# Exploring a minibinder's interface with a nuclear transport factor 2 family protein

Our target was a nuclear transport factor 2 family protein.

Target sequence: MGATVALTLVMTAPVLASRSEPGSDDCQNSAALSADEARVCANFHNMVEDARRLDAEAVLDHFWSDGFTAALAGELIRDFPGWADGYRSLLATTESLDRVDFPDVVVQTIAPDTILLLNTYDQLIVMQSQDVIEATGYGTQVWVRRDGEWRIIHIAGE

Starting binder sequence: MKRIFKSEAENAWEAIAKAIRYLRENGFGVDPKFTRRLLWAAFLAQRNGSSEFVIEIERDVDDDDDSIYVIIRRADSEKRFVVKKEE

A model of the two together, with the target as the first chain:
């Protein structure tokens, strides 16, 4: 049923329209994912679980250090060790991630070895000081296959 | 510009957490989009392994919009990471 009929019962007899869909798919809709997209979605899920356990090294293992870049808050980061130390420090000062949600995660294959991942996020971080940081936002990740492994080479966040 | 808060912390995350607590305790709104920008500013400040950070909050009393700025920096650096609180 290609018509956009809602529960309002507004019905028309539409002409069947040919539809082409871009290569952007929801990670939770596994039937629509290519095998590579499914792998990236799975790796992203595993990385979130690593973060939930406060395992900074497991999270960082999802990144390619050679060629890494990030664009955060109007700054460019080309120094993976410096970025990684910042992330280690964050998790080292965290008591718990009471909420780590990614309500929307979509993937788009943009080249044979390159997949764009877009996410929203909703985090509630409890610091060891007992201070609470609640943050929501959007993220962009570029996943790249090297030697049969998919890992992140670029992140951008708003 | 008037500084209304200044504190120090041993890492950038505690620094922004102190600023967030001050704002909440003093009746300023703190929404998760503003907090997100503070989190990214903390990442930028922390990436060089510093163990001393200064966090300040400044209020522009001449601004009709009552602008609030949160400033984080490493204690040994003059480079400031500034986040404007948007309404």
């Amino acid at each position: 049923m290609g018509a956009t009929v809602a529960l309002t019962l507004v019905m028309t007899a539409p002409v069947l329209a040919s539809r082409s869909e871009p290569g952007s798919d929801d990670c939770q809709n596994s039937a629509a994912l290519s095998a590579d997209e499914a792998r990236v979605c799975a790796n992203f899920h595993n990385m979130v679980e690593d973060a939930r356990r406060l395992d900074a090294e497991a999270v960082l293992d999802h990144f390619w250090s050679d060629g890494f870049t990030a664009a955060l808050a109007g700054e460019l980061i080309r120094d993976f060790p410096g970025w990684a130390d910042g992330y280690r420090s964050l998790l080292a000062t965290t008591e718990s991630l009471d909420r780590v949600d990614f309500p929307d995660v979509v993937v788009q294959t943009i080249a044979p070895d390159t997949i764009l991942l877009l996410n929203t996020y909703d985090q509630l971080i409890v610091m060891q000081s007992q201070d609470v940081i609640e943050a929501t936002g959007y993220g962009t990740q570029v996943w790249v296959r090297r030697d049969g492994e998919w890992r992140i080479i670029h992140i951008a966040g708003e | 510009m008037k500084r209304i808060f200044k504190s120090e912390a041993e890492n950038a995350w505690e620094a922004i957490a102190k600023a967030i607590r001050y704002l909440r305790e003093n009746g300023f709104g703190v929404d998760p989009k503003f907090t997100r920008r503070l989190l990214w500013a903390a990442f930028l400040a922390q990436r060089n392994g510093s163990s001393e950070f200064v966090i300040e909050i400044e209020r522009d009393v001449d601004d009709d919009d009552d602008s609030i700025y949160v400033i984080i920096r490493r204690a040994d650096s003059e480079k400031r990471f500034v986040v404007k609180k948007e309404e």

Every structure and binding effect described here was computed, and none was measured.

## 1. R21→M and R24→K

Let's begin on the binder's first helix, where R21→M and R24→K were made together. R21 had formed a salt bridge with target D131, and R24 a hydrogen bond to the backbone of target V132.

Due to these mutations, the predicted interaction was severely undermined, and the starting design remained our template, the best design so far. The mutant found no reliable binding position. Methionine cannot form a salt bridge and lysine offers fewer hydrogen bonds than arginine, so either could have contributed.

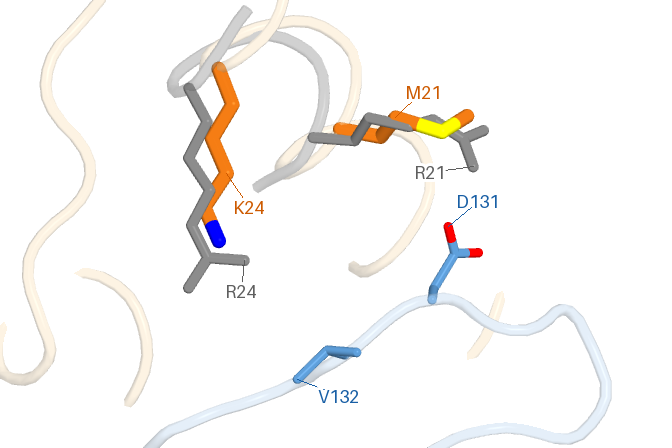
R21→M and R24→K near target D131 and V132, with old side chains gray, new ones orange and target residues blue. Here and below, any dashes link polar atoms that lie close in one sampled model; the text counts only contacts that most of the models share.

## 2. R36→Q, L39→S, F43→L and L44→D

Now take the second helix, with R36→Q, L39→S, F43→L and L44→D. R36 had rested against target Y121, T136 and E158, hydrogen-bonding to the E158 backbone. L39 had grazed target Q123, F43 had covered target G86 and Y87, and L44 had met target E75 and I77.

If these mutations were made, binding was likely to be far poorer, so the template stayed. No trustworthy complex emerged. Probably too much packing surface vanished at once, though we cannot single out one mutation.

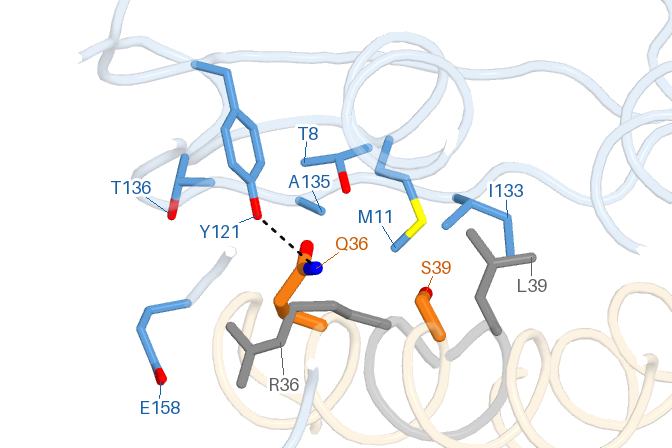
R36→Q and L39→S, with target residues including Y121, I133, T136 and E158.

## 3. N11→L

N11→L changed a binder loop residue that had only brushed target S89 and T93.

With this mutation, the modelled association seemed to deteriorate sharply, and asparagine was kept. The mutant could not be placed with confidence. Such light contacts hardly explained the loss, although a nonpolar side chain may have been ill suited beside two hydroxyl groups.

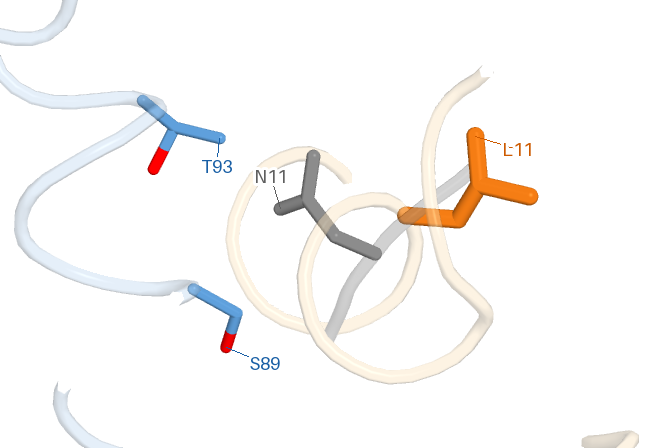
N11→L beside target S89 and T93.

## 4. K33→Q

K33→Q removed a positive charge from the second helix, where the lysine had just reached target T136.

Following this mutation, predicted binding was essentially unaltered, and the template stood. The glutamine did form a hydrogen bond to target T136. Perhaps that merely replaced a bond to water, an exchange that often gains little.

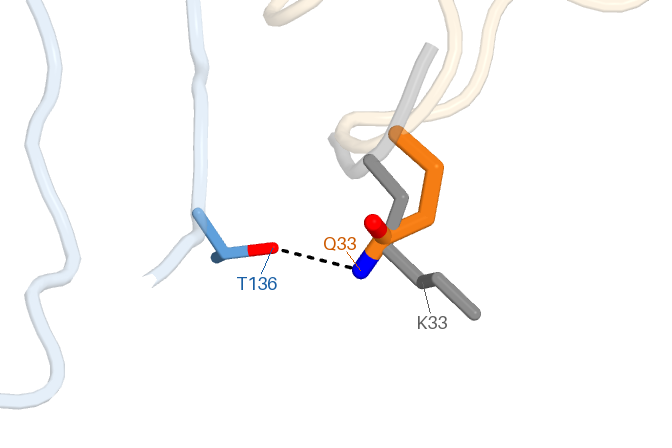
K33→Q beside target T136.

## 5. I20→V, R36→K, F43→Y and K79→D

This mutant combined I20→V in the first helix, R36→K and F43→Y in the second, and K79→D in a loop. I20 had leaned on target I133, and K79 had made a salt bridge with target E75. R36 had lain against target Y121, T136 and E158, and F43 against target G86 and Y87.

The mutant was expected to bind less avidly than the template and was set aside. V20 only skimmed target V132, and the binder's new D79 had no lasting partner. K36 hydrogen-bonded to target Y121 and the E158 backbone, while Y43 met target W83 and G86. The lost packing and salt bridge may have outweighed those new contacts.

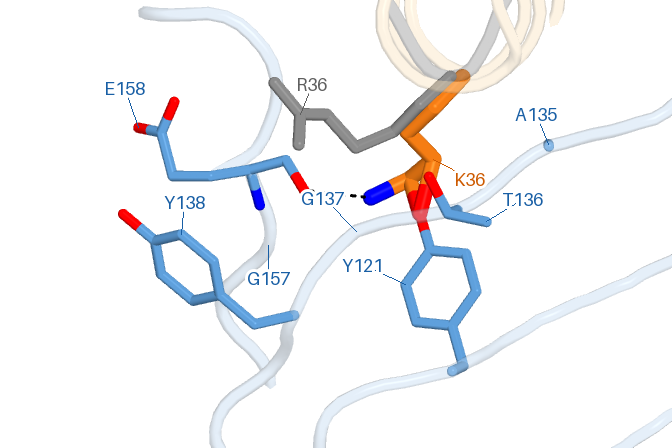
R36→K among target residues including Y121, T136 and E158.

## 6. I20→L

I20→L replaced the isoleucine resting on target I133 with its isomer.

Due to this mutation, the computed interaction was undermined, and isoleucine stayed. Leucine scarcely reached target I133, although binder W13 gained contact with target G86. Recall that valine also lost this packing: the site seemed to need both isoleucine's length and its branching.

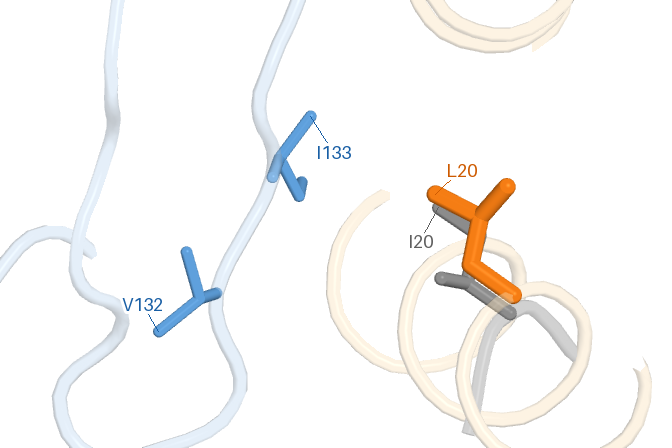
I20→L beside target V132 and I133.

## 7. R21→A

R21→A trimmed the first-helix arginine that had paired with target D131.

If this mutation was made, binding was likely to be poorer, so arginine was retained. Alanine made only glancing contact with target D131. Binder E14 gained a hydrogen bond to target S129 but also sat near the like-charged target D131. An attraction had apparently given way to a repulsion.

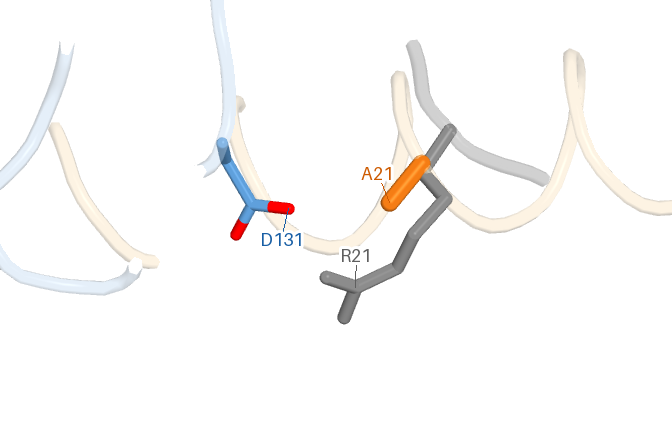
R21→A beside target D131.

## 8. N11→E

Back in the loop, N11→E put a negative charge where asparagine had lightly touched target S89 and T93.

With this mutation, the predicted association seemed to deteriorate greatly, leaving the template unchanged. There was no dependable complex to inspect. Since leucine and glutamate had fared alike, this position plausibly preferred a compact, neutral, polar side chain.

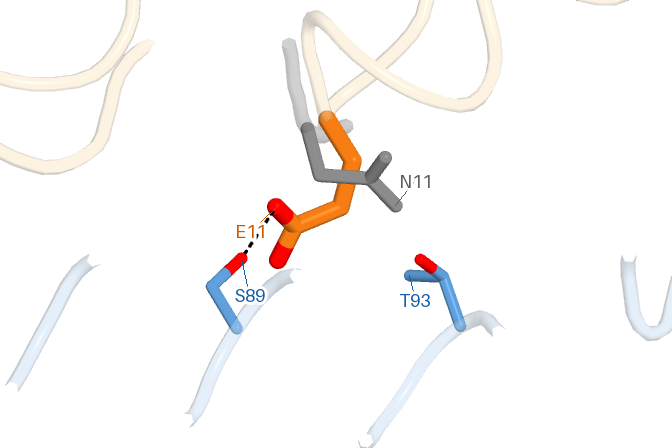
N11→E beside target S89 and T93.

## 9. F43→R and L44→K

F43→R and L44→K placed positive charges on the second helix. F43 had contacted target G86 and Y87, and L44 target E75 and I77.

Following these mutations, predicted binding was reduced, and neither was adopted. You might have imagined lysine pairing with target E75, but no convincing arrangement appeared. Burying charges on a largely nonpolar patch was probably too costly.

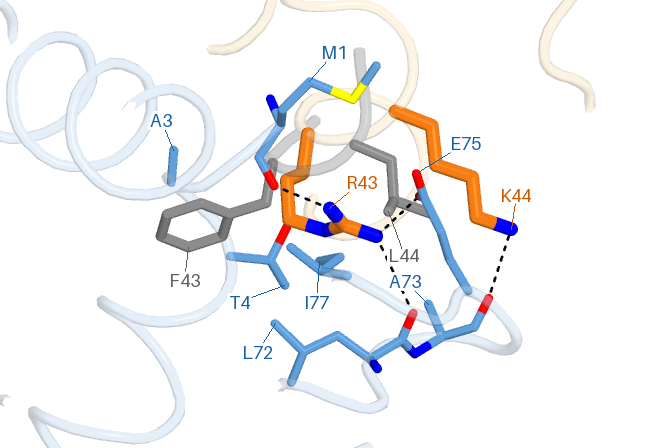
F43→R and L44→K, with target residues including L72, E75 and I77.

## 10. A17→S

A17→S added a hydroxyl to a small first-helix residue lying against target D131.

The A17→S mutant was predicted to bind more avidly than the template, and it became the new template. Serine still lay against target D131, so the contacts alone did not explain the gain. A hydroxyl may simply have been a better neighbour for a carboxylate.

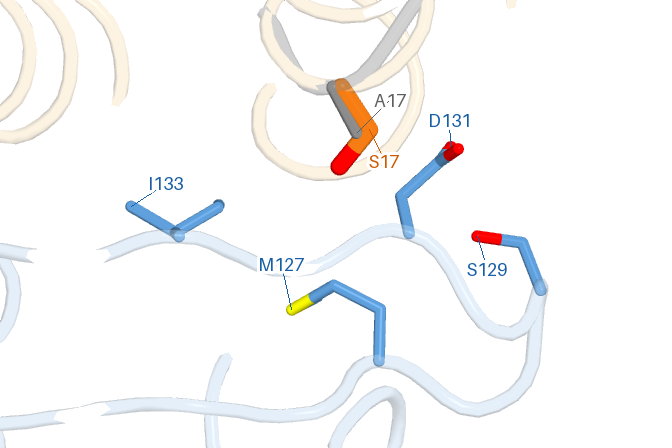
A17→S near target M127, S129, D131 and I133, with the old binder laid onto the new pose.

## 11. W13→F

W13→F put a smaller aromatic ring on the first helix. The tryptophan had pressed against target S89 and L90 and hydrogen-bonded to S89.

Due to this mutation, the modelled interaction was greatly reinforced, and F13 joined S17 in the template. Phenylalanine kept the packing and lost the hydrogen bond. But notice its neighbours: binder N11 now bonded to the backbone of target S89 and rested on target T93, while binder S17 bonded to target D131. The smaller ring probably let this end of the helix settle closer.

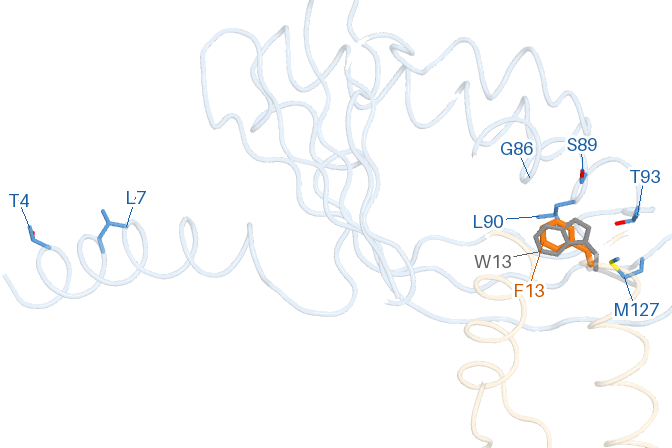
W13→F among target residues including S89, L90 and T93.

## 12. F43→M

F43→M exchanged a rigid ring for a flexible chain on the second helix. In this template, F43 had rested on target G86.

If this mutation was made, binding was likely to be much poorer, so the template kept F43. Yet methionine reached target W83, G86 and Y87, and binder W40 gained contact with target G157. The contacts did not account for the loss.

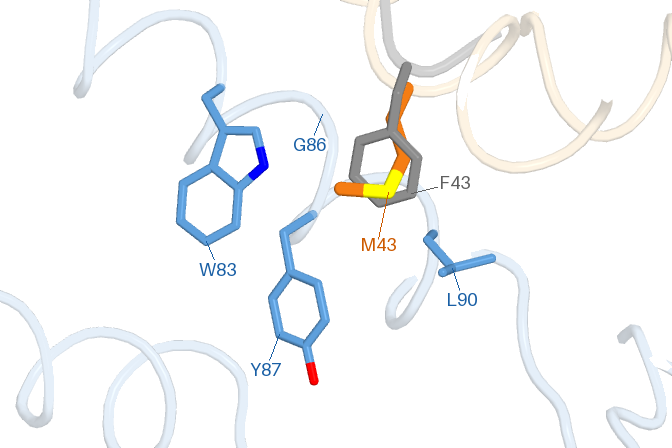
F43→M beside target W83, G86, Y87 and L90.

## 13. P32→K and W40→N

P32→K and W40→N both altered the second helix. P32 had lain along target E134, A135 and T136, with a main-chain hydrogen bond to T136. W40 had covered target L72 and A73.

With these mutations, the predicted association seemed to improve, and both entered the template. K32 kept the packing and formed a salt bridge with target D122, despite the nearby positive charge of target R99. N40 still touched target L72, which binder F43 and L44 now reached too, while binder L39 lost contact with target I125. The salt bridge, the room freed by removing tryptophan, or both could have helped.

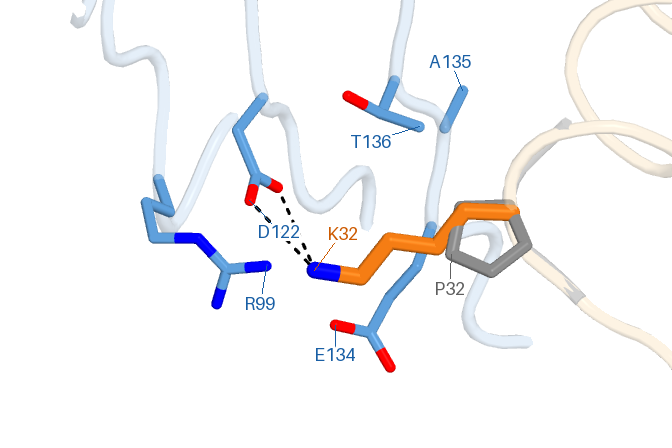
P32→K among target R99, D122, E134, A135 and T136.

## 14. I55→V

I55→V shortened a residue in the binder's second strand that had no consistent contact with the target.

Following this mutation, computed binding was about the same, and the template was retained. Valine made no consistent contact either. A few contacts shifted elsewhere, but a conservative change away from the interface presumably mattered little.

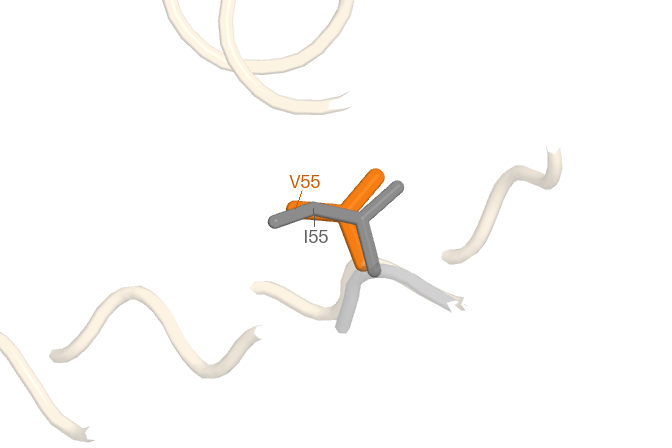
I55→V, with no target residue near enough to draw.

## 15. N11→A, F13→N, R24→F and R36→Y

Here N11→A, F13→N, R24→F and R36→Y came together. Binder N11, R24 and R36 had hydrogen-bonded to the target backbone at S89, V132 and T136, respectively, and F13 had sat against target S89 and L90.

This mutant was expected to bind far less avidly than the template and was dropped. It had no credible bound arrangement. Replacing the side chains that gripped the target's backbone, along with an aromatic anchor, probably removed too much, though their shares could not be separated.

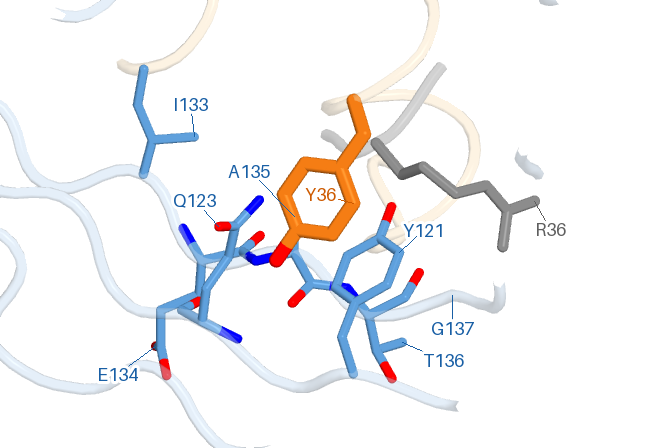
R36→Y near target residues including Y121, A135 and T136, with the mutant laid onto the earlier design's pose.

## 16. T35→G, F43→M, N48→L and I71→V

This mutant carried T35→G, F43→M and N48→L on the second helix, plus I71→V on the third strand. T35 had hydrogen-bonded to the backbone of target E134, and F43 had contacted target L72, W83, G86 and Y87. N48 had grazed target D79, while I71 had no regular target partner.

Due to these mutations, the predicted interaction was reinforced, and all were kept. G35 only skimmed target I133, E134 and A135, while M43 nestled against target A3, L72, G86 and Y87. L48 and V71 made no lasting target contact. Elsewhere, binder S17 and R21 gained hydrogen bonds to target S129.

Remember that F43→M alone had fared badly on an earlier template. The accompanying mutations, or the inherited K32 and N40, may have seated the helix differently, but no single change could take the credit.

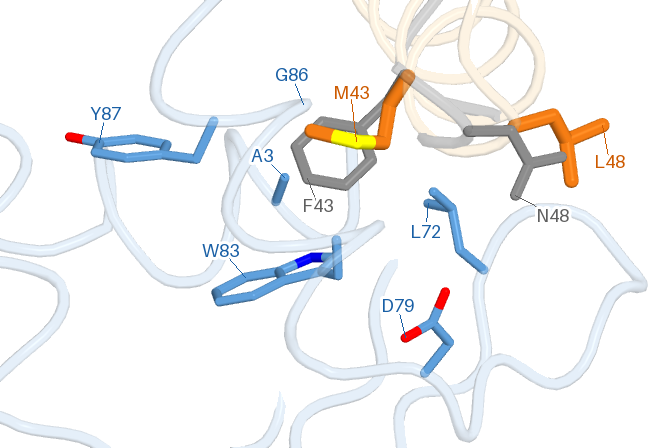
F43→M and N48→L, with target A3, L72, D79, W83, G86 and Y87.

## What the target wanted

That mutant was the best design overall, with far better predicted binding than the start. It carried W13→F, A17→S, P32→K, T35→G, W40→N, F43→M, N48→L and I71→V.

Final binder sequence: MKRIFKSEAENAFEAISKAIRYLRENGFGVDKKFGRRLLNAAMLAQRLGSSEFVIEIERDVDDDDDSIYVVIRRADSEKRFVVKKEE

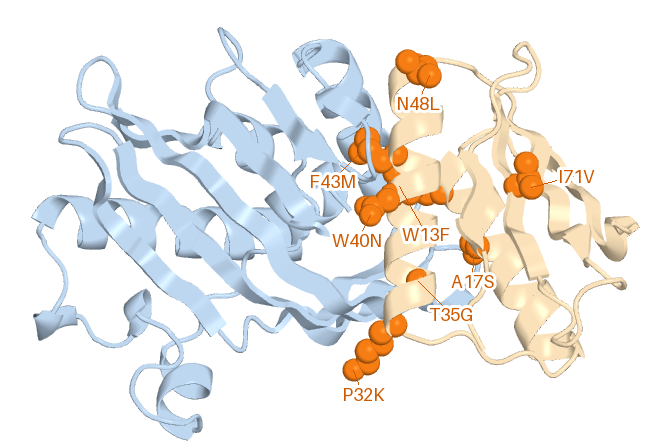
The whole final complex, with the target pale blue, the binder pale orange and side chains that differ from the start as orange spheres.

So what should you take away? Around the binder's first helix, the predictions favored a close fit: asparagine at 11 for the backbone of target S89, phenylalanine at 13 against target S89 and L90, and isoleucine at 20 against target I133. They favored serine at 17 and arginine at 21 facing target S129 and D131, and the best design kept R24 on the backbone of target V132.

Along the second helix, the evidence came mostly from combined mutations. The favored design had lysine at 32 pairing with target D122, arginine at 36 bonding to the backbone of target T136, and smaller residues at 35 and 40. Nonpolar side chains at 39, 43 and 44 covered target I125, I133, L72 and Y87, while the binder's loop residue K79 paired with target E75.

The predictions argued against leucine or glutamate at binder position 11, reshaping I20, removing the charge at 21, and charging 43 and 44 together. Methionine at 43 appeared in a favored design only alongside other changes, so judge it on the template that will carry it.